A glycine in a short loop between two helices lay at the centre of the site on the target, the HTH-type transcriptional repressor CzrA from Arachnia. The binder was an antibody Fv, with residues numbered sequentially along each chain; those marked heavy or light are the antibody's, and all others the target's. All structures and binding outcomes here were computed, and none came from an assay.

Target sequence: MDGVPAARISDYEPVSALFKALANPVRAAIVHLLSDRERTVGQLVEALGLPQPLVSQHLRVLRGALMVATRRQGQEIWYSVCDQHVAHILGDAMKHTQEGKHDHDH

Starting design: VH: QVQLQQSDAELVKPGASVKISCKASGYTDRIYTIHWVKQKPEQGLEWIGYILPVVGLIKYNEKFKGKATLTADKSSSTAYMQLNSLTSEDSAVYFCKMNIPYYWGQGTTLTVSS VL: DIVMTQSQKFMSTSLGNRVSVTCKASQNVGSNVAWFQQKPGQSPKTLIYSASRRNSGVPDRFTGSGSGTDFTLTINNVQSEDLAEYFCQQYYGYVWTFGGGTKLEIK

This is the structural model for those sequences.
Amino acid sequence: MDGVPAARISDYEPVSALFKALANPVRAAIVHLLSDRERTVGQLVEALGLPQPLVSQHLRVLRGALMVATRRQGQEIWYSVCDQHVAHILGDAMKHTQEGKHDHDH
Amino acid sequence: QVQLQQSDAELVKPGASVKISCKASGYTDRIYTIHWVKQKPEQGLEWIGYILPVVGLIKYNEKFKGKATLTADKSSSTAYMQLNSLTSEDSAVYFCKMNIPYYWGQGTTLTVSS
Amino acid sequence: DIVMTQSQKFMSTSLGNRVSVTCKASQNVGSNVAWFQQKPGQSPKTLIYSASRRNSGVPDRFTGSGSGTDFTLTINNVQSEDLAEYFCQQYYGYVWTFGGGTKLEIK
Repeated sequence: MDGVPAARISDYEPVSALFKALANPVRAAIVHLLSDRERTVGQLVEALGLPQPLVSQHLRVLRGALMVATRRQGQEIWYSVCDQHVAHILGDAMKHTQEGKHDHDH
Repeated sequence: QVQLQQSDAELVKPGASVKISCKASGYTDRIYTIHWVKQKPEQGLEWIGYILPVVGLIKYNEKFKGKATLTADKSSSTAYMQLNSLTSEDSAVYFCKMNIPYYWGQGTTLTVSS
Repeated sequence: DIVMTQSQKFMSTSLGNRVSVTCKASQNVGSNVAWFQQKPGQSPKTLIYSASRRNSGVPDRFTGSGSGTDFTLTINNVQSEDLAEYFCQQYYGYVWTFGGGTKLEIK
């Protein structure tokens, strides 16, 4: 078992789907806002200043990608990140992009 | 404390263009939208559009397409609205506003005089 | 576009009274309604958002209610500084729209 392990494409499909879901700035912002607490659609709309149908559409994509979970309380649906791995991935990506800012193209 | 500081009042001739600025302070480390609103004295408030500066996402009210152009400079936390082909109907106070509940700029009075 | 209608253009009241400003949306906007106060020569000030949530620094005598299509801003114990124009706004749709305004006068 000394060689390079055979990397099956299917082993990377879930991680690829995760990054596809984050490859939109509005969705990344939603995950960021959900990283420290759960929020309703209305709270996300207010924090971002974006139309509710747009925010709802992105939440459906994030939920389908298993990045956010929901909890029903009364007539409201509360969203949260599925786990802290999602929050850490986004946090690290944000740190990386800020640290590389000085390498802006010419 | 969050503030939105708009550029000074403008007096311009018909046919000219003007660029109104809106500088944000005290919130620049967060994600936000800047919305633009027009107000005439005997008329109500009209929403012009928004920009999400972090990525340049822009949406216009159909009434203002071609009239208004929204841009932003992330490094200075400043949003801009350019108004083109000015007529007397463009004379109004223009406000920038951050997000839904939070902050209004002080307004910029535009007078288009013949 | 979603039309926001404030049927009362002017309202008159006395200090200490209770007044209600109404706003009707042409379609269901959920709770995505804000209320603004604008004094002469000033920029608008957000009083209420999410239909019923008071913005920071807004006195408790301002309350918002309603959902769907019918919304009310209630001012209890009206003060002299409440002399202003009040606007509703929906932010549900892709195009924001405002009510025509209600001017509050104090006798």

In the starting model, heavy Thr33, His35 and Asn99 hydrogen-bonded to the target backbone from Ala47 to Gly49, the central glycine. The light chain lay against Val45, Glu46 and the stretch from Pro51 to Leu54. This design was the first incumbent, the best so far, on which each candidate was built and against which it was compared.

Carrying tryptophan in place of heavy Leu57, the first candidate was predicted to bind more weakly than the incumbent. The leucine, in CDR-H2, had only grazed Val26. Tryptophan may have been too bulky there, but no reliable pose emerged to confirm this.

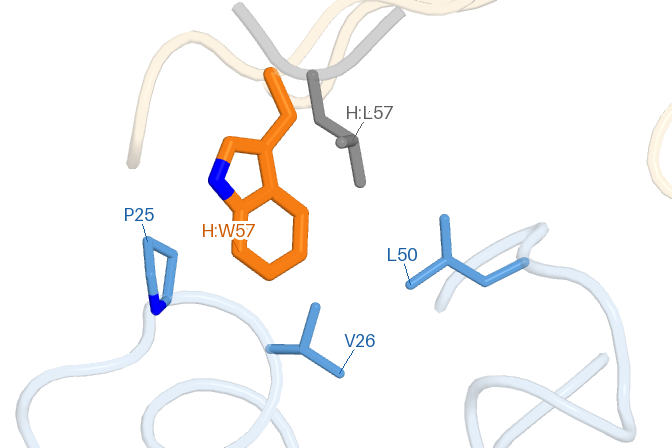
Tryptophan in place of heavy Leu57 near Pro25, Val26 and Leu50, with the old side chain gray, the new one orange and target residues blue. Each close-up shows one of several predicted models, with close polar atoms joined by dashes; the text goes by what most predictions agree on, which may be fewer bonds.

In silico, threonine for heavy Ile31, arginine for light Tyr91 and asparagine for light Tyr92 together lowered affinity. The isoleucine had rested on Ala29, light Tyr91 on Val45, and light Tyr92 on Gln52 and Pro53. The candidate could not be placed with confidence; more polar side chains probably suited these largely nonpolar contacts poorly.

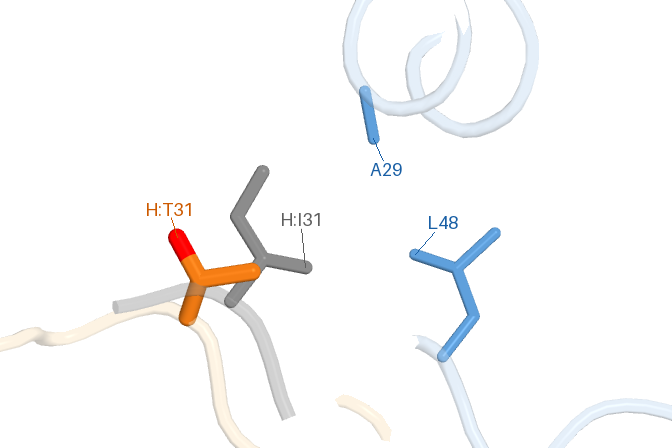
Threonine in place of heavy Ile31 near Ala29 and Leu48, overlaid on the incumbent's pose.

Given glutamine for heavy Ile31 and asparagine for both heavy Leu57 and light Tyr91, the next candidate was expected to fall short of the incumbent in binding. Polar amides replaced the side chains facing Ala29, Val26 and Val45. The pose was again uncertain, and no single mutation could be blamed.

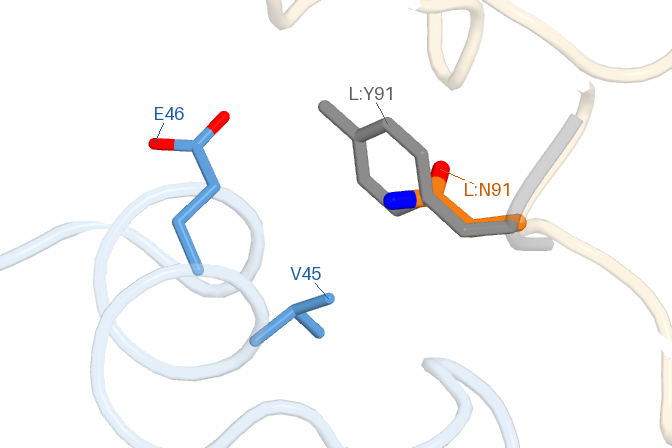
Asparagine in place of light Tyr91 near Val45 and Glu46, overlaid on the incumbent's pose.

When histidine was introduced in place of heavy Pro101, predicted binding improved. Both residues lay against Glu46 from CDR-H3, while heavy Thr33 gained packing on Leu48. Removing proline's backbone constraint may have let the loop settle differently. This candidate became the incumbent.

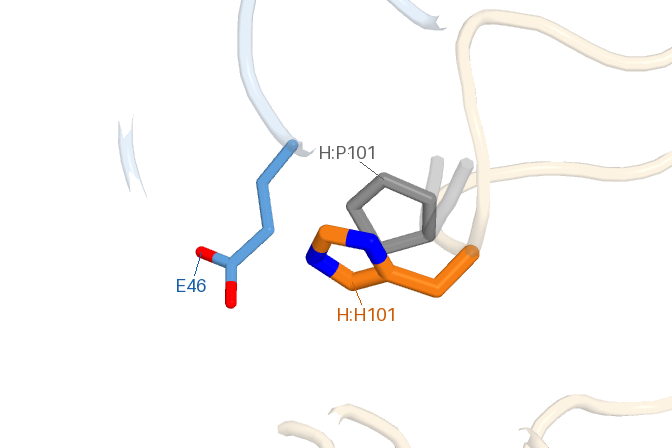
Histidine in place of heavy Pro101 beside Glu46.

Carrying phenylalanine for heavy Leu52, arginine for heavy Tyr102 and lysine for light Gly30, the binder formed a stronger modelled interaction than the incumbent. None of the old residues had held a stable contact. The phenylalanine now reached Leu48 and Leu50, whereas the lysine only brushed Gln52 and the arginine remained unengaged. An aromatic ring covering the leucines was the likeliest source of the gain, although it was not tested alone. All three mutations were carried forward.

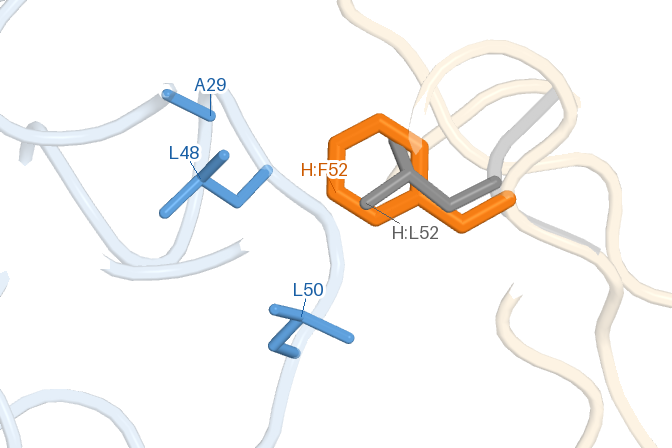
Phenylalanine in place of heavy Leu52 near Ala29, Leu48 and Leu50.

In silico, isoleucine for heavy Val55, glycine for heavy His101 and glutamine for light Trp96 raised affinity by a large margin. The valine had touched Pro25, and the longer isoleucine covered Val26 as well. The glycine gave up contact with Glu46, and neither residue at light position 96 engaged the target steadily. Nearby, heavy Asn99 gained packing on Leu48 and heavy Ile100 shifted from Gly49 to Val45. Wider hydrophobic coverage and a more flexible CDR-H3 may both have contributed, and the whole set entered the incumbent.

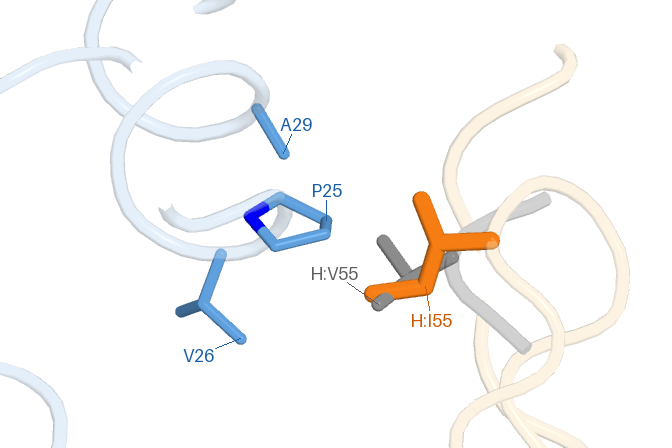
Isoleucine in place of heavy Val55 near Pro25, Val26 and Ala29.

Given glycine for heavy Ile31, leucine for heavy Ile55 and phenylalanine for light Asn32, the candidate was expected to bind far less well than the incumbent. Heavy Ile31 by then lay across Ala29, His32 and Leu33, a surface glycine could not cover. Leucine changed the branching next to Pro25 and Val26, and phenylalanine could not reproduce the asparagine's hydrogen bond to Gln52. No dependable pose was found to separate these effects.

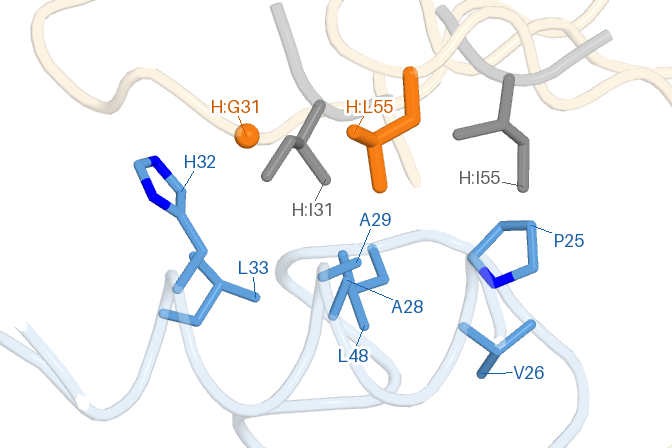
Glycine for heavy Ile31 and leucine for heavy Ile55, with Pro25, Val26, Ala29, His32 and Leu33.

With leucine introduced in place of light Tyr91, predicted binding weakened sharply. The tyrosine, in CDR-L3, had packed against Val45, and this mutation alone left the pose unresolved. Hydrophobicity by itself therefore seemed insufficient; the tyrosine's shape or hydroxyl may have mattered.

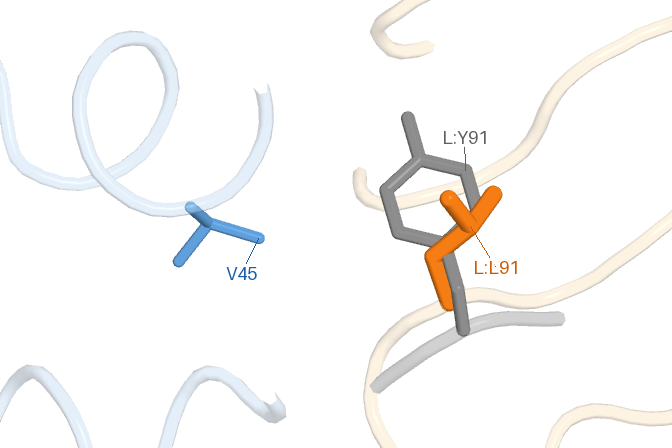
Leucine in place of light Tyr91 beside Val45.

Carrying asparagine for heavy Thr33 and arginine for both heavy Ile55 and heavy Asn99, the binder was predicted to interact far more weakly than the incumbent. The new asparagine kept the backbone hydrogen bond to Leu48 and added one to Gly49. Heavy Arg99 formed a salt bridge with Glu46 but only packed on Ala47, losing the backbone bond there and the contact with Leu48. Heavy Arg55 left Pro25 and Val26, heavy Phe52 lost Leu48, and heavy Ile100 lost Val45. The new interactions, including heavy Val54 on Pro25 and heavy Arg102 on Glu46, apparently did not compensate.

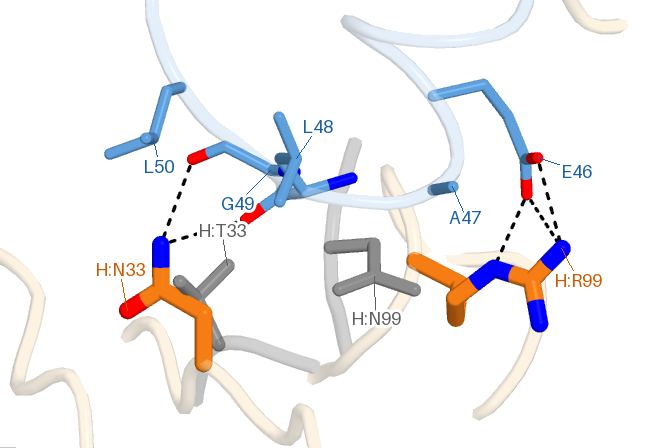
Arginine for heavy Asn99 and asparagine for heavy Thr33, along Glu46 to Leu50.

In silico, leucine for heavy Thr33, phenylalanine for light Tyr91 and aspartate for light Tyr92 greatly lowered affinity. Leucine had no hydroxyl to offer the Leu48 backbone, phenylalanine removed the hydroxyl from the ring beside Val45, and aspartate put a charge where a ring had covered Gln52 and Pro53. With no trustworthy pose, each remained only a possible cause.

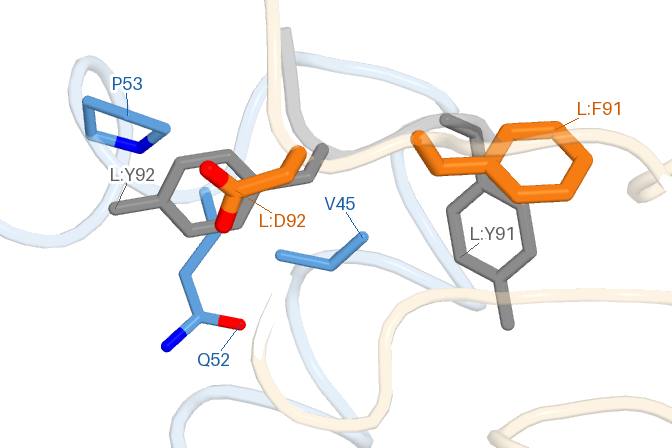
Aspartate for light Tyr92 and phenylalanine for light Tyr91 near Val45, Gln52 and Pro53, overlaid on the incumbent's pose.

Given leucine for heavy Tyr32, tyrosine for heavy Asn99 and lysine for heavy Arg102, the candidate was expected to fall well short of the incumbent in binding. The leucine firmed up a marginal contact with Leu48, and the lysine made a new salt bridge to Glu46. However, heavy Tyr99 lay on Ala47 without the backbone hydrogen bond, and heavy Ile31 lost Ala29, His32 and Leu33. As with arginine, a large residue at heavy position 99 may have disturbed the surrounding fit.

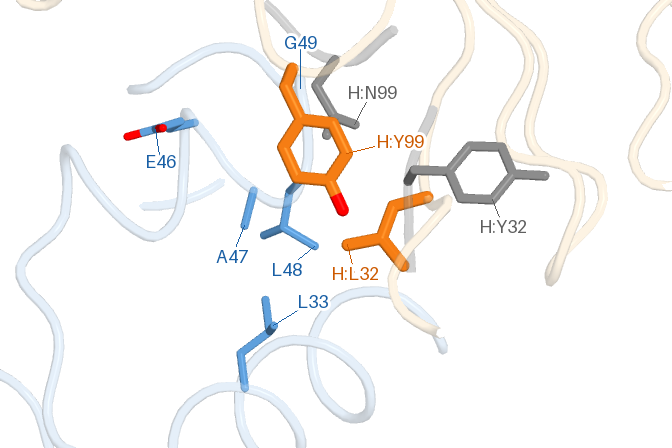
Tyrosine for heavy Asn99 and leucine for heavy Tyr32, with Leu33 and Glu46 to Gly49.

When tyrosine replaced heavy Ile55, phenylalanine heavy Leu57 and leucine light Tyr49, modelled binding weakened. The new tyrosine kept Pro25 but exchanged Val26 for Ala28. The phenylalanine still only grazed Val26, and the leucine preserved the framework contact with Glu46. Heavy Thr33 gained Leu50 while heavy Ile100 lost Val45, so reduced coverage of the target's valines was a plausible cost.

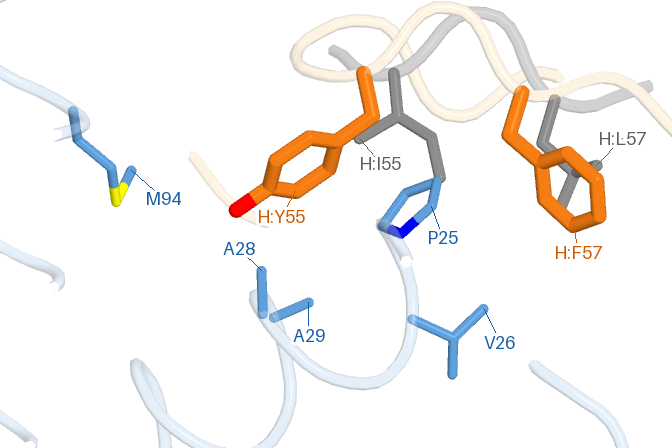
Tyrosine for heavy Ile55 and phenylalanine for heavy Leu57 near Pro25, Val26, Ala28 and Ala29.

Carrying phenylalanine for heavy Arg30, arginine for light Tyr92 and phenylalanine for light Tyr94, the binder formed a far weaker predicted interaction than the incumbent. A faint contact between heavy Arg30 and Gln98 disappeared. Light Arg92 kept Pro53 but lost both the packing and the backbone-to-backbone hydrogen bond with Gln52, although light Asn32 now packed there. Light Phe94 held Pro51 but not Leu54. The thinner CDR-L3 interface probably explained much of the decline.

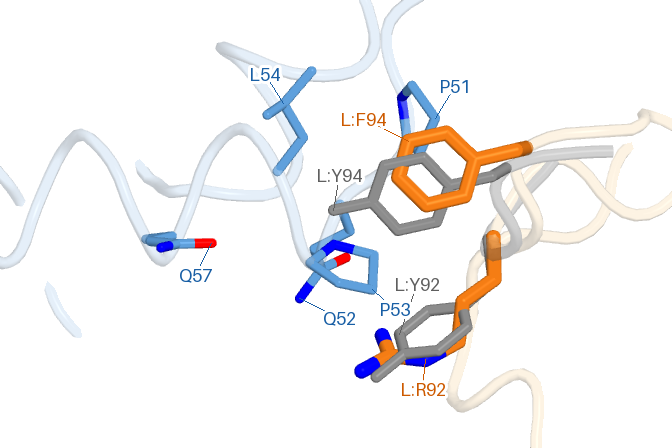
Arginine for light Tyr92 and phenylalanine for light Tyr94, along Pro51 to Leu54.

In silico, methionine for heavy Ile31, leucine for light Lys30 and asparagine for light Tyr49 lowered affinity. The methionine retained Ala29 and His32 but missed Leu33, the asparagine scarcely reached Glu46, and heavy Ile100 again lost Val45. These losses appeared to outweigh the leucine's closer packing on Gln52.

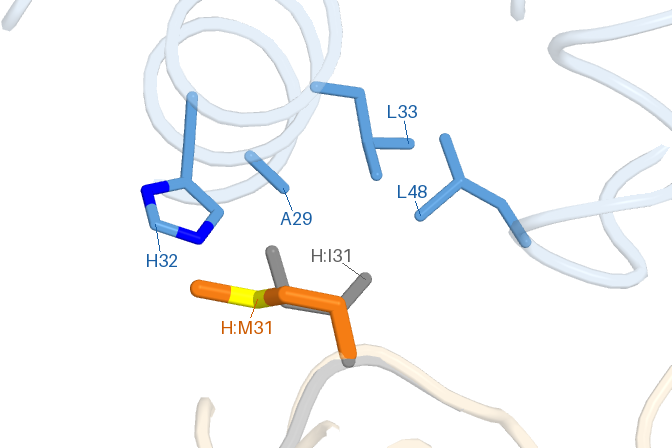
Methionine in place of heavy Ile31 near Ala29, His32, Leu33 and Leu48.

Given threonine in place of heavy Arg30, the candidate was expected to bind about as well as the incumbent, which was retained. The threonine dropped the arginine's glancing contact with Gln98, suggesting that it had contributed little.

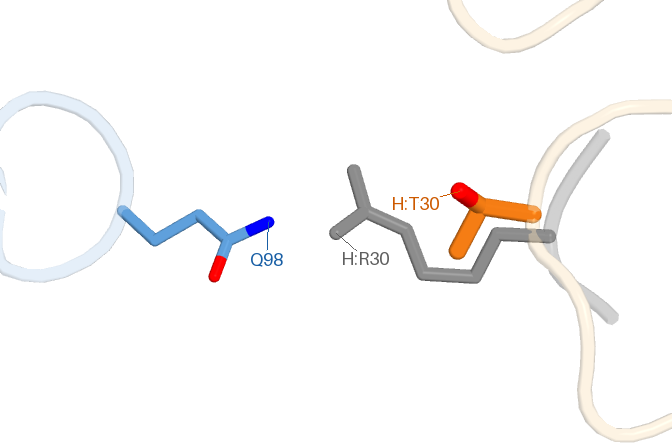
Threonine in place of heavy Arg30 near Gln98.

The best design overall was the sixth candidate, with a confidently modelled interface and far stronger predicted binding than the start. It differed by heavy Phe52, Ile55, Gly101 and Arg102, and light Lys30 and Gln96.

Final design: VH: QVQLQQSDAELVKPGASVKISCKASGYTDRIYTIHWVKQKPEQGLEWIGYIFPVIGLIKYNEKFKGKATLTADKSSSTAYMQLNSLTSEDSAVYFCKMNIGRYWGQGTTLTVSS VL: DIVMTQSQKFMSTSLGNRVSVTCKASQNVKSNVAWFQQKPGQSPKTLIYSASRRNSGVPDRFTGSGSGTDFTLTINNVQSEDLAEYFCQQYYGYVQTFGGGTKLEIK

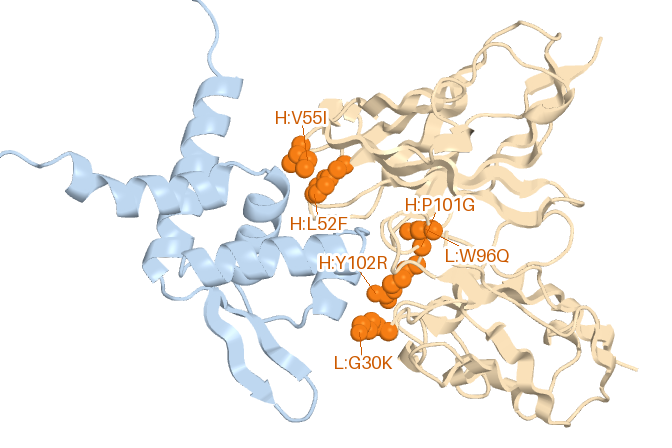
The final complex, with the target pale blue, the binder pale orange and side chains that differ from the start as orange spheres.

Overall, the predictions favored compact polar residues, heavy Thr33, His35 and Asn99, bonding to the backbone from Ala47 to Gly49. Around them they favored fitted hydrophobic side chains: heavy Ile31 on Ala29, His32 and Leu33, heavy Tyr50 and Phe52 over the loop's flanking leucines, heavy Ile55 on Pro25 and Val26, and heavy Ile100 on Val45, with glycine next door. On the light chain they favored Asn32 bonding to Gln52 and tyrosines at positions 49, 91, 92 and 94, covering Val45, Glu46 and Pro51 to Leu54.

They disfavored tryptophan at heavy position 57 and leucine at light position 91, each tested alone. Evidence from combined mutations also argued against polar or charged replacements at the packing positions, and against large residues at heavy position 99, even when the candidate gained a salt bridge to Glu46.